Q: What is the target, and how does the starting design sit on it?

A: The target is the nucleotide triphosphate diphosphatase NUDT15 from Xenophilus. An 87-residue minibinder rests its helices 1 and 4 against the target's strands and an adjoining loop. All structures and outcomes here are computed, with no binding measured.

Q: These are the sequences, with residues belonging to the binder unless we assign them to the target.

Target: MNVNSASSVPLETVLGVGVAIRRDGRYLFGLRRSALGRGTWGFPGGHLEPGEDPFACAARELLEETGLHLSNARAEGWFSHVDSGRRYLTLYVCGDAGGDAQLREPSKCAGWQWLLQDECPGPLFAPTAGYFASASSASRQAPG

Starting design, our first reference: DELLEQMKDLIKIAEEALESAADSEDEGDEDFEEIMRLYRELKKNPEFKALAKVDDDDDSEEARAYRQLRQIMKFMKAIYRSRRRRR

Backbone model:
């Protein structure tokens, strides 16, 4: 291994959230159309705007993408990965939301579905997969 | 100047601590606690407090660093609290 001075150049850090809304053991998943993760299934979410609080971001993204109002928000872990020379940090925000999800941004998402983790029809978006790879996988012990 | 440099340094240290903690659920708690302590000390600075009142679209280097620092500190605190709840 040859560690040179290139390791001292900081990566740009992008902060984001994934919003884990759970109902009766199911999570809200959407089929992504955005360039990042196109064709994978993921939680509602997005990147923080400058100065934005991460819980405010979670509420804003959920509302913008689905029309749902987030309540009782709390952090439930996080995920870190590097892609295209940038470091992405995703906070998982869980909470409650009543009502039916609307498809408000069809250019970014093909639709919203309430699915058990193992019902998801295709591969998960990496930050969303990270959520289920953590200790929270213990929740799958609850049979329908 | 000195405040701007302090903010930039703390941002960098916080980013590095978050990256290091990605490898282990126990790793980084001491770093997070030290960073939160440094941030509390920085918040006592009157010039830092004054930045809280600057418009969101102010594009000065100080205003940008202030917003970035606040944002990453809130993010790190959320992670720190999440990890403590798992015990």
């Amino acid at each position: 291994m040859n560690v040179n001075s290139a390791s001292s150049v900081p990566l740009e850090t992008v902060l984001g959230v994934g919003v884990a809304i759970r109902r009766d053991g199911r999570y809200l998943f959407g089929l992504r159309r955005s360039a990042l993760g196109r064709g994978t299934w993921g939680f509602p979410g997005g990147h923080l705007e400058p100065g934005e609080d991460p819980f405010a971001c979670a509420a804003r993204e959920l509302l913008e993408e689905t029309g749902l109002h987030l309540s009782n928000a709390r952090a439930e872990g996080w995920f870190s990965h590097v892609d295209s020379g940038r470091r992405y940090l995703t906070l998982y925000v869980c909470g409650d939301a009543g009502g039916d999800a609307q498809l408000r941004e069809p250019s970014k998402c093909a639709g919203w579905q309430w699915l058990l983790q193992d019902e998801c029809p295709g591969p998960l978006f990496a930050p969303t997969a990270g959520y289920f790879a953590s200790a929270s996988s213990a929740s799958r012990q609850a049979p329908g | 100047d000195e405040l701007l440099e302090q903010m930039k340094d703390l941002i960098k240290i916080a980013e590095e601590a978050l990256e290091s903690a990605a490898d282990s659920e126990d790793e980084g708690d001491e770093d997070f606690e030290e960073i939160m302590r440094l941030y509390r000390e920085l918040k006592k600075n009157p010039e830092f407090k004054a930045l809280a009142k600057v418009d969101d679209d102010d594009d000065s280097e100080e205003a940008r660093a202030y917003r970035q620092l606040r944002q990453i500190m809130k993010f790190m605190k959320a992670i720190y609290r999440s990890r403590r709840r798992r015990r």

In helix 1, L18 touches target L89, and in helix 4, A78 touches target F55 and L91. Hypothetically, would L18D with A78V make binding worse or better?

A: Worse, by prediction. The binder shifts, and D18 hydrogen-bonds to target W78 and the backbone of target S80, while V78 keeps alanine's partners. A charged group is probably a poor substitute for leucine's hydrophobic packing.

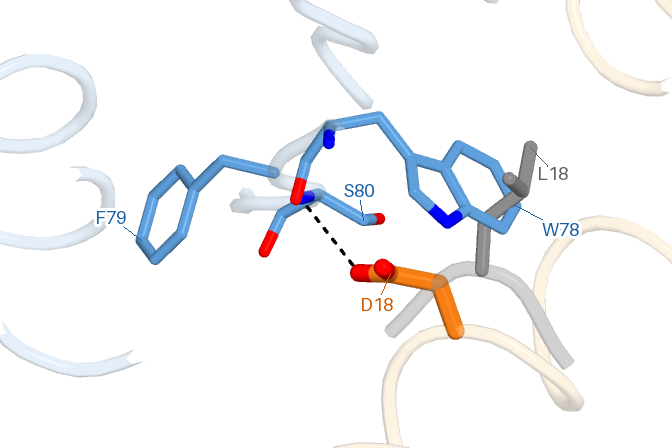
L18D near target W78, F79 and S80, with the old binder overlaid on the new pose, the old side chain gray, the new orange and target residues blue. These views use one predicted model apiece and draw its polar contacts as dashes; the text counts only contacts that most of the models share.

Q: In helix 4, F75 lies against target L15, L89, T90 and L91. S82 hydrogen-bonds to the backbone of target G77, and R83 grazes target W78. Should I expect F75E, S82N and R83D to leave binding intact?

A: No, predicted binding is far worse, with no reliable placement of the binder. Putting a carboxylate among those leucines is the likeliest cause, though the three changes cannot be separated.

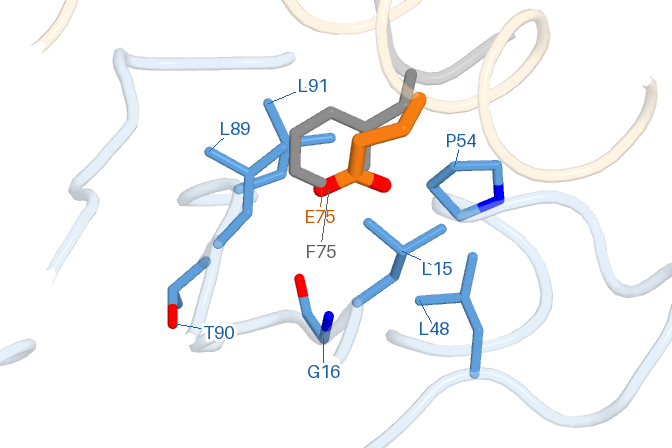
F75E with target L15, L48, L89 and L91.

Q: L18 touches target L89. In helix 4, R85 hydrogen-bonds to the backbone of target A75, and R86 brushes target E76. Is the L18K, R85F, R86K mutant a stronger binder than the reference?

A: No, it is predicted to be weaker. The binder shifts, K18 rests on target W78, and neither F85 nor K86 holds a contact. Charge again seems unsuited to position 18, and phenylalanine cannot replace arginine's hydrogen bond.

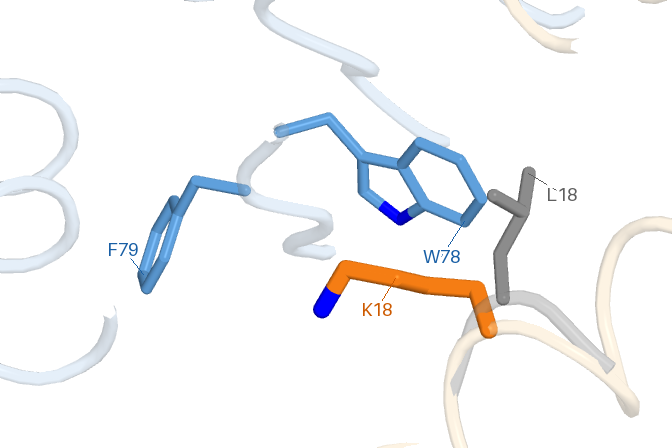
L18K near target W78 and F79, with the old binder overlaid on the new pose.

Q: E16 in helix 1 has no lasting contact, and K74 in helix 4 touches target D53. If we introduced E16D and K74A, should we expect improvement?

A: Yes, improvement is expected, and this becomes the reference. D16 forms a salt bridge with target R87, A74 meets target P54, and L18 and F75 gain contacts with target W78. The shorter acid may be better placed, and alanine's methyl may suit the nonpolar proline ring.

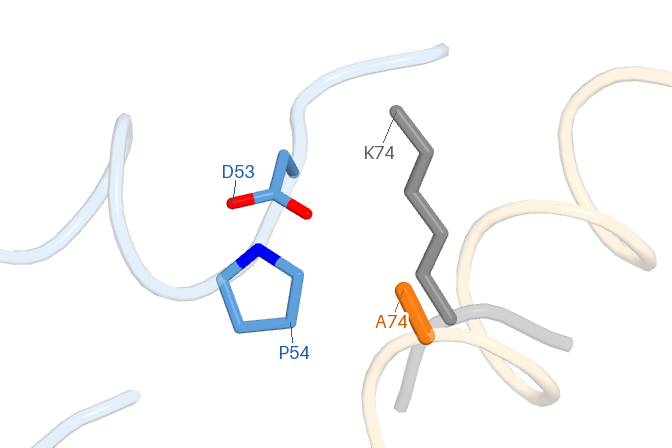
K74A beside target D53 and P54.

Q: K8 in helix 1 makes no steady contact, while A22 in that helix and F32 in helix 2 touch target W78. Imagine a version differing only by K8D, A22V and F32Y. How would its affinity compare?

A: Predicted affinity is lower. None of the new residues holds on to the target, and F75 also leaves target W78. The larger side chains at 22 and 32 may fit poorly around that ring.

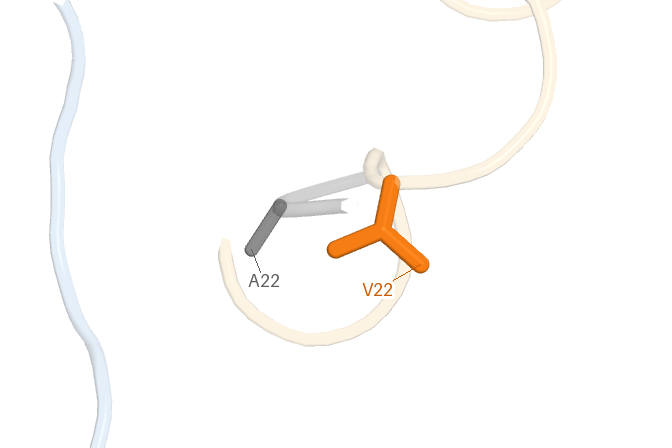
A22V, with the old binder overlaid on the new pose and no target residue near enough to draw.

Q: L18 touches target W78 and L89. Q71 in helix 4 hydrogen-bonds to the backbone of target E49 and E52, and S82 to that of target A75. Would L18I, Q71T and S82I make binding worse or better?

A: Better, the prediction says, so all three carry forward. I18 stays on target L89, and T71 bonds to the backbone of target G51 and E52. I82 spreads across target A75, E76, G77 and W78, while R86 gains a bond to the backbone of target E76. That broader packing plausibly outweighs serine's lost hydrogen bond.

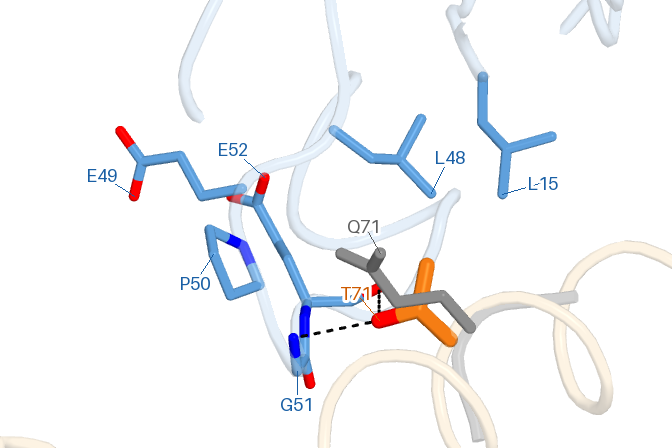
Q71T with target L15 and the stretch from L48 to E52.

Q: E15 in helix 1 hydrogen-bonds to target T13 and pairs with target R87. R85 skims target A75, and R86 bonds to the backbone of target E76. Should I expect E15S, R85K and R86D to alter binding?

A: Yes, for the worse, as modelled. The binder moves, S15 and K85 lack steady partners, and D86 only grazes target A138. D16 also loses its salt bridge. Polar anchors seem to weaken at both ends of the interface.

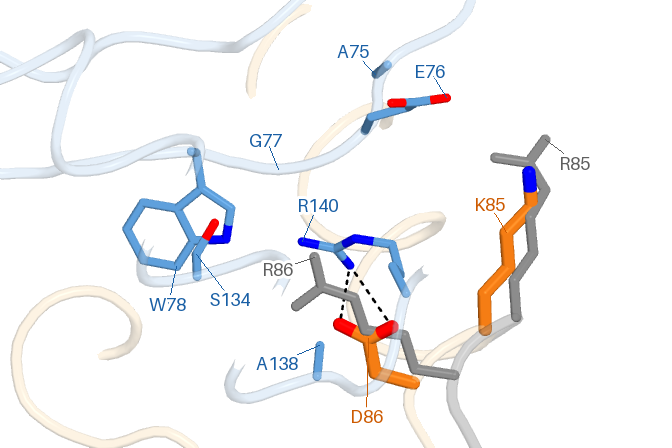
R86D and R85K with target A75, E76, S134 and A138.

Q: F75 sits on the target's leucine patch, and R86 bonds to the backbone of target E76. Is the F75A, R86L mutant stronger?

A: No, it is predicted to be far weaker, and no dependable binding arrangement emerges. Alanine probably leaves the ring's space unfilled, and leucine's side chain cannot hydrogen-bond.

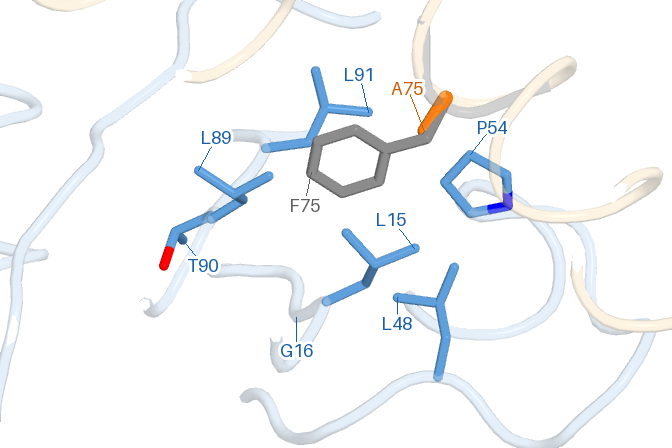
F75A with target L15, L48, L89 and L91, the mutant overlaid on the earlier pose.

Q: A21 in helix 1 touches target W78, and I72 in helix 4 touches target L15. With A21S and I72V, should we expect improvement?

A: Yes, the prediction improves, making this the reference. Both contacts survive, and S21 adds a hydrogen bond to target W78. A hydroxyl may help by supplying that bond with little extra bulk, though V72 could contribute too.

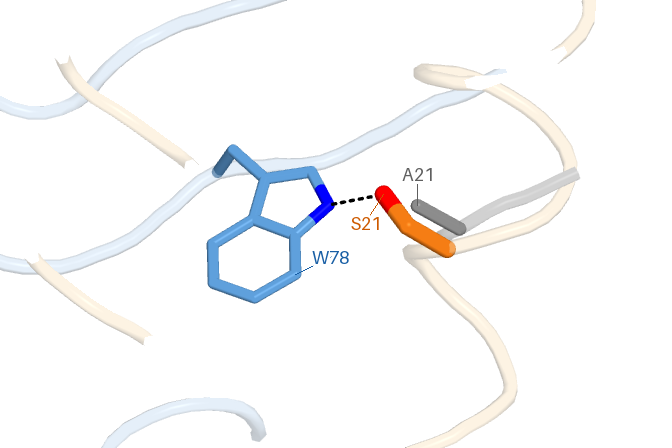
A21S beside target W78.

Q: E19 in helix 1 forms a salt bridge with target R87, and I82 covers target A75 through W78. How would affinity compare with E19S and I82A?

A: It is expected to be lower. S19 hydrogen-bonds to target S80 and still touches target R87, but without the charge pairing. A82 reaches only target A75. Both losses probably matter.

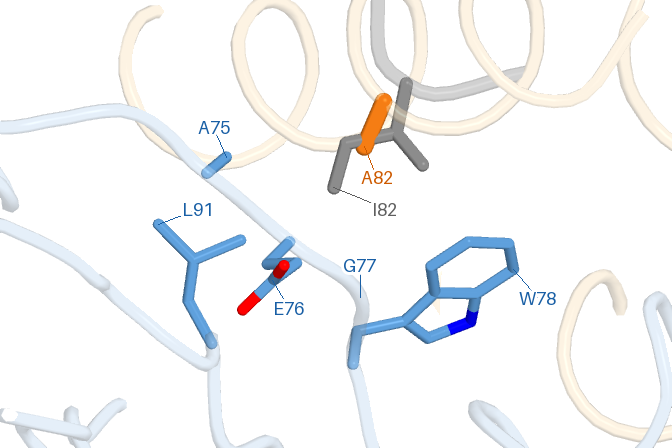
I82A with target A75, E76, G77, W78 and L91.

Q: A78 touches target L91. R85 bonds to the backbone of target A75, and R86 to target S134 and the backbone of target E76. Would A78T, R85N and R86L make binding worse or better?

A: Worse, according to the prediction. T78 adds contact with target F55, but N85 and L86 have no lasting partners. Arginine's long reach and hydrogen-bond donors appear useful here.

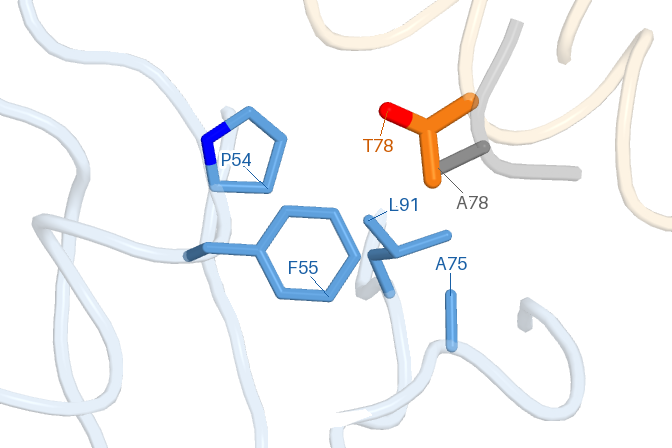
A78T with target P54, F55, A75 and L91.

Q: In helix 4, R67 lies against target P50 and G51, and I79 against target W78. Should I expect R67K and I79F to preserve binding?

A: No, expect a large decline. K67 still touches target P50 and makes a backbone-to-backbone bond with target G51, and F79 stays on target W78. However, E15 and S21 lose their polar bonds. The bulkier ring might disturb how helix 1 sits, but the local contacts hardly explain so large a drop.

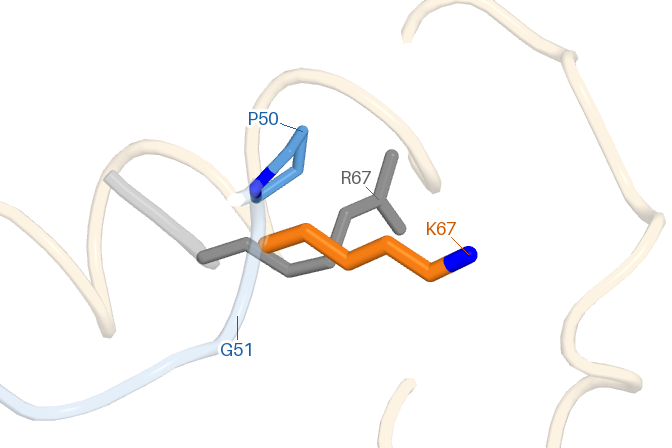
R67K beside target P50 and G51.

Q: E19 pairs with target R87, A22 just reaches target W78 and S80, and F75 contacts target L15, L48, L89, T90 and L91. Is the E19K, A22L, F75S mutant stronger?

A: No, it is far weaker by prediction, and its position on the target is uncertain. Lysine would likely repel target R87, and serine would leave the leucines poorly covered.

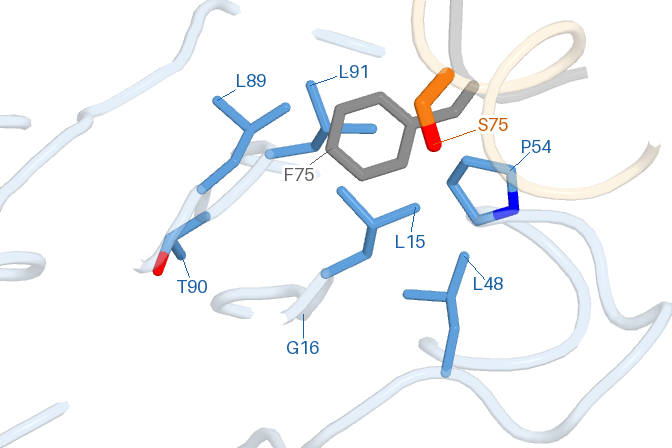
F75S with target L15, L48, L89 and L91.

Q: F75 occupies that same patch, and A78 touches target L91. If we introduced F75L and A78F, should the binder improve?

A: No, a steep decline is expected, with no trustworthy model of the complex. Staying hydrophobic is evidently not enough. Leucine may underfill the site at 75, while phenylalanine may crowd position 78.

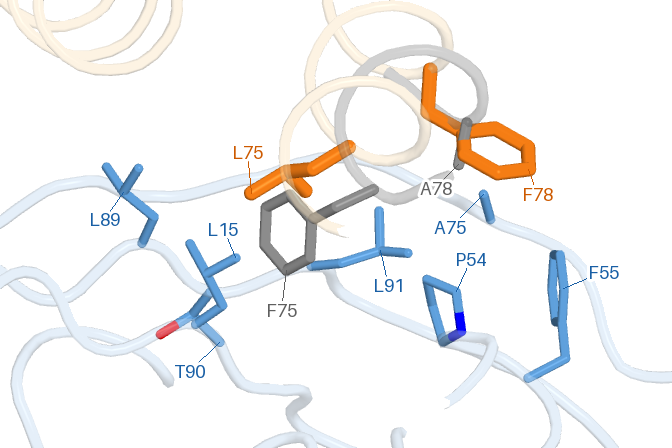
F75L and A78F with target L15, F55, L89 and L91.

Q: Starting again from E19's salt bridge to target R87 and A78's contact with target L91, how would affinity compare with E19Q and A78G?

A: Predicted affinity is much lower. Q19 touches target R87 without a salt bridge, G78 scarcely reaches target L91, and A74 leaves target P54. Besides removing a packing methyl, glycine may loosen the helix.

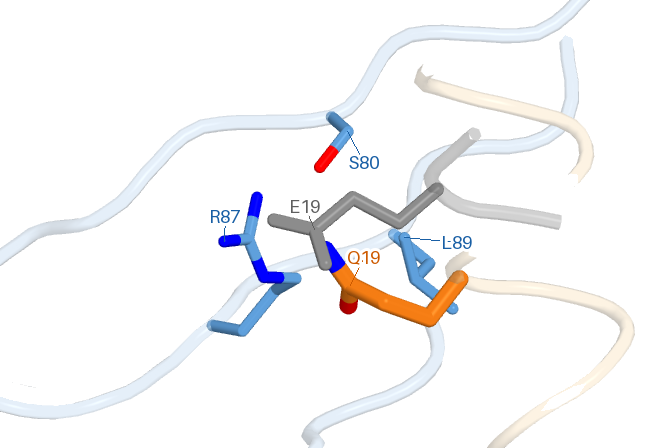
E19Q with target S80, R87 and L89.

Q: E19 pairs with target R87, and R85 bonds to the backbone of target A75. Would E19M and R85N make binding worse or better?

A: Worse, as computed. M19 lies across target S80, R87 and L89, N85 has no stable contact, and S21 stops packing against target W78. The extra nonpolar contact apparently fails to repay the lost salt bridge and hydrogen bond.

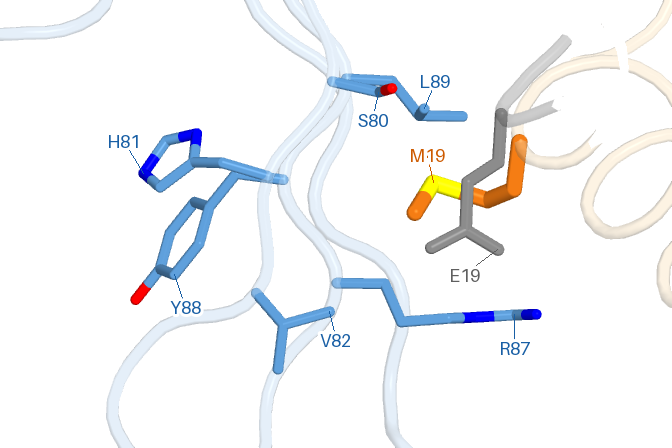
E19M with target S80, V82, R87 and L89.

Q: T71 bonds to the backbone of target G51 and E52, and F75 rests among the target's leucines. Should I expect T71W and F75Y to leave binding intact?

A: No, the prediction is far worse. W71 spreads over target L15 and L48 through P50, and Y75 hydrogen-bonds to the backbone of target G16. Meanwhile E15, E19 and S21 each lose a contact. Added bulk on helix 4 may unseat helix 1.

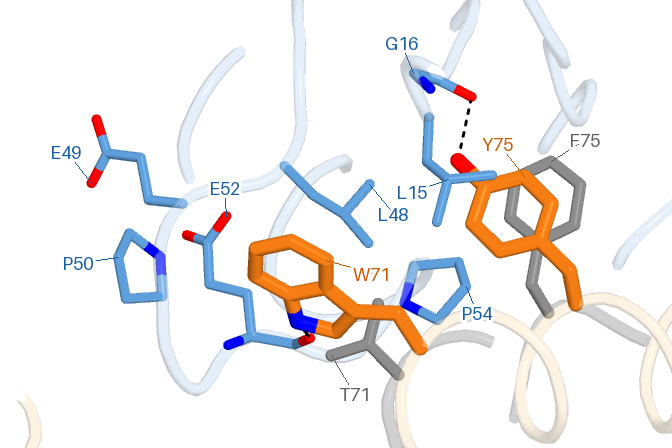
F75Y and T71W with target L15, G16, L48, E49, P50 and E52.

Q: A22 grazes target W78 and S80, and I79 touches target W78. Is the A22P, I79M mutant stronger?

A: No, it is predicted to be weaker. M79 keeps its partner and P22 only brushes target W78. E19 gains a hydrogen bond to target T13, but E15 and D16 both lose their salt bridges to target R87. Proline may distort helix 1.

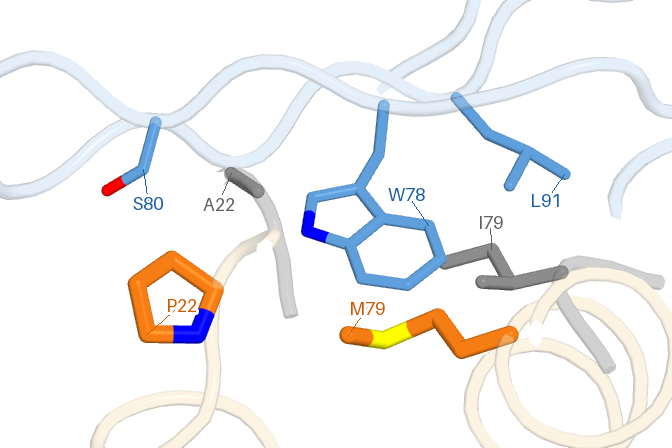
I79M and A22P with target W78, S80 and L91.

Q: Which design comes out best overall?

A: The one carrying E16D, L18I, A21S, Q71T, I72V, K74A and S82I. Its predicted binding is far better than the start's, and its interface is modelled with confidence.

Its sequence is: DELLEQMKDLIKIAEDAIESSADSEDEGDEDFEEIMRLYRELKKNPEFKALAKVDDDDDSEEARAYRQLRTVMAFMKAIYRIRRRRR

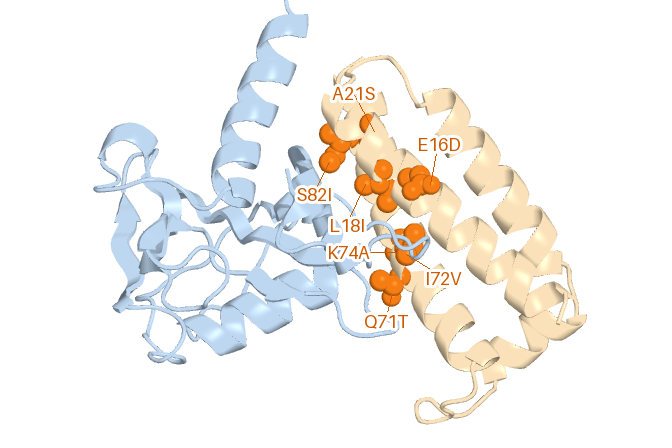
The final complex, with the target pale blue, the binder pale orange and side chains that differ from the start as orange spheres.

Q: What does this target want from a binder?

A: The predictions favor a hydrophobic center with polar anchors around it, though the changes always came in groups, so individual roles are inferred. F75 covers the target's leucine patch, and every mutant replacing it fares far worse. Around it, they favor aliphatic side chains at 18, 72, 79 and 82, with alanine at 22, 74 and 78.

At the edges, they favor acids at 15, 16 and 19 facing target R87, and small hydroxyl side chains at 21 and 71 for target W78 and the G51–E52 backbone. Arginines at 85 and 86 reach the backbone of target A75 and E76.

They disfavor charge at 18 or 75, loss of the acid at 19, extra bulk at 78 or 79, and glycine or proline in the contacting helices. A new contact seems to help only when the existing anchors largely stay in place.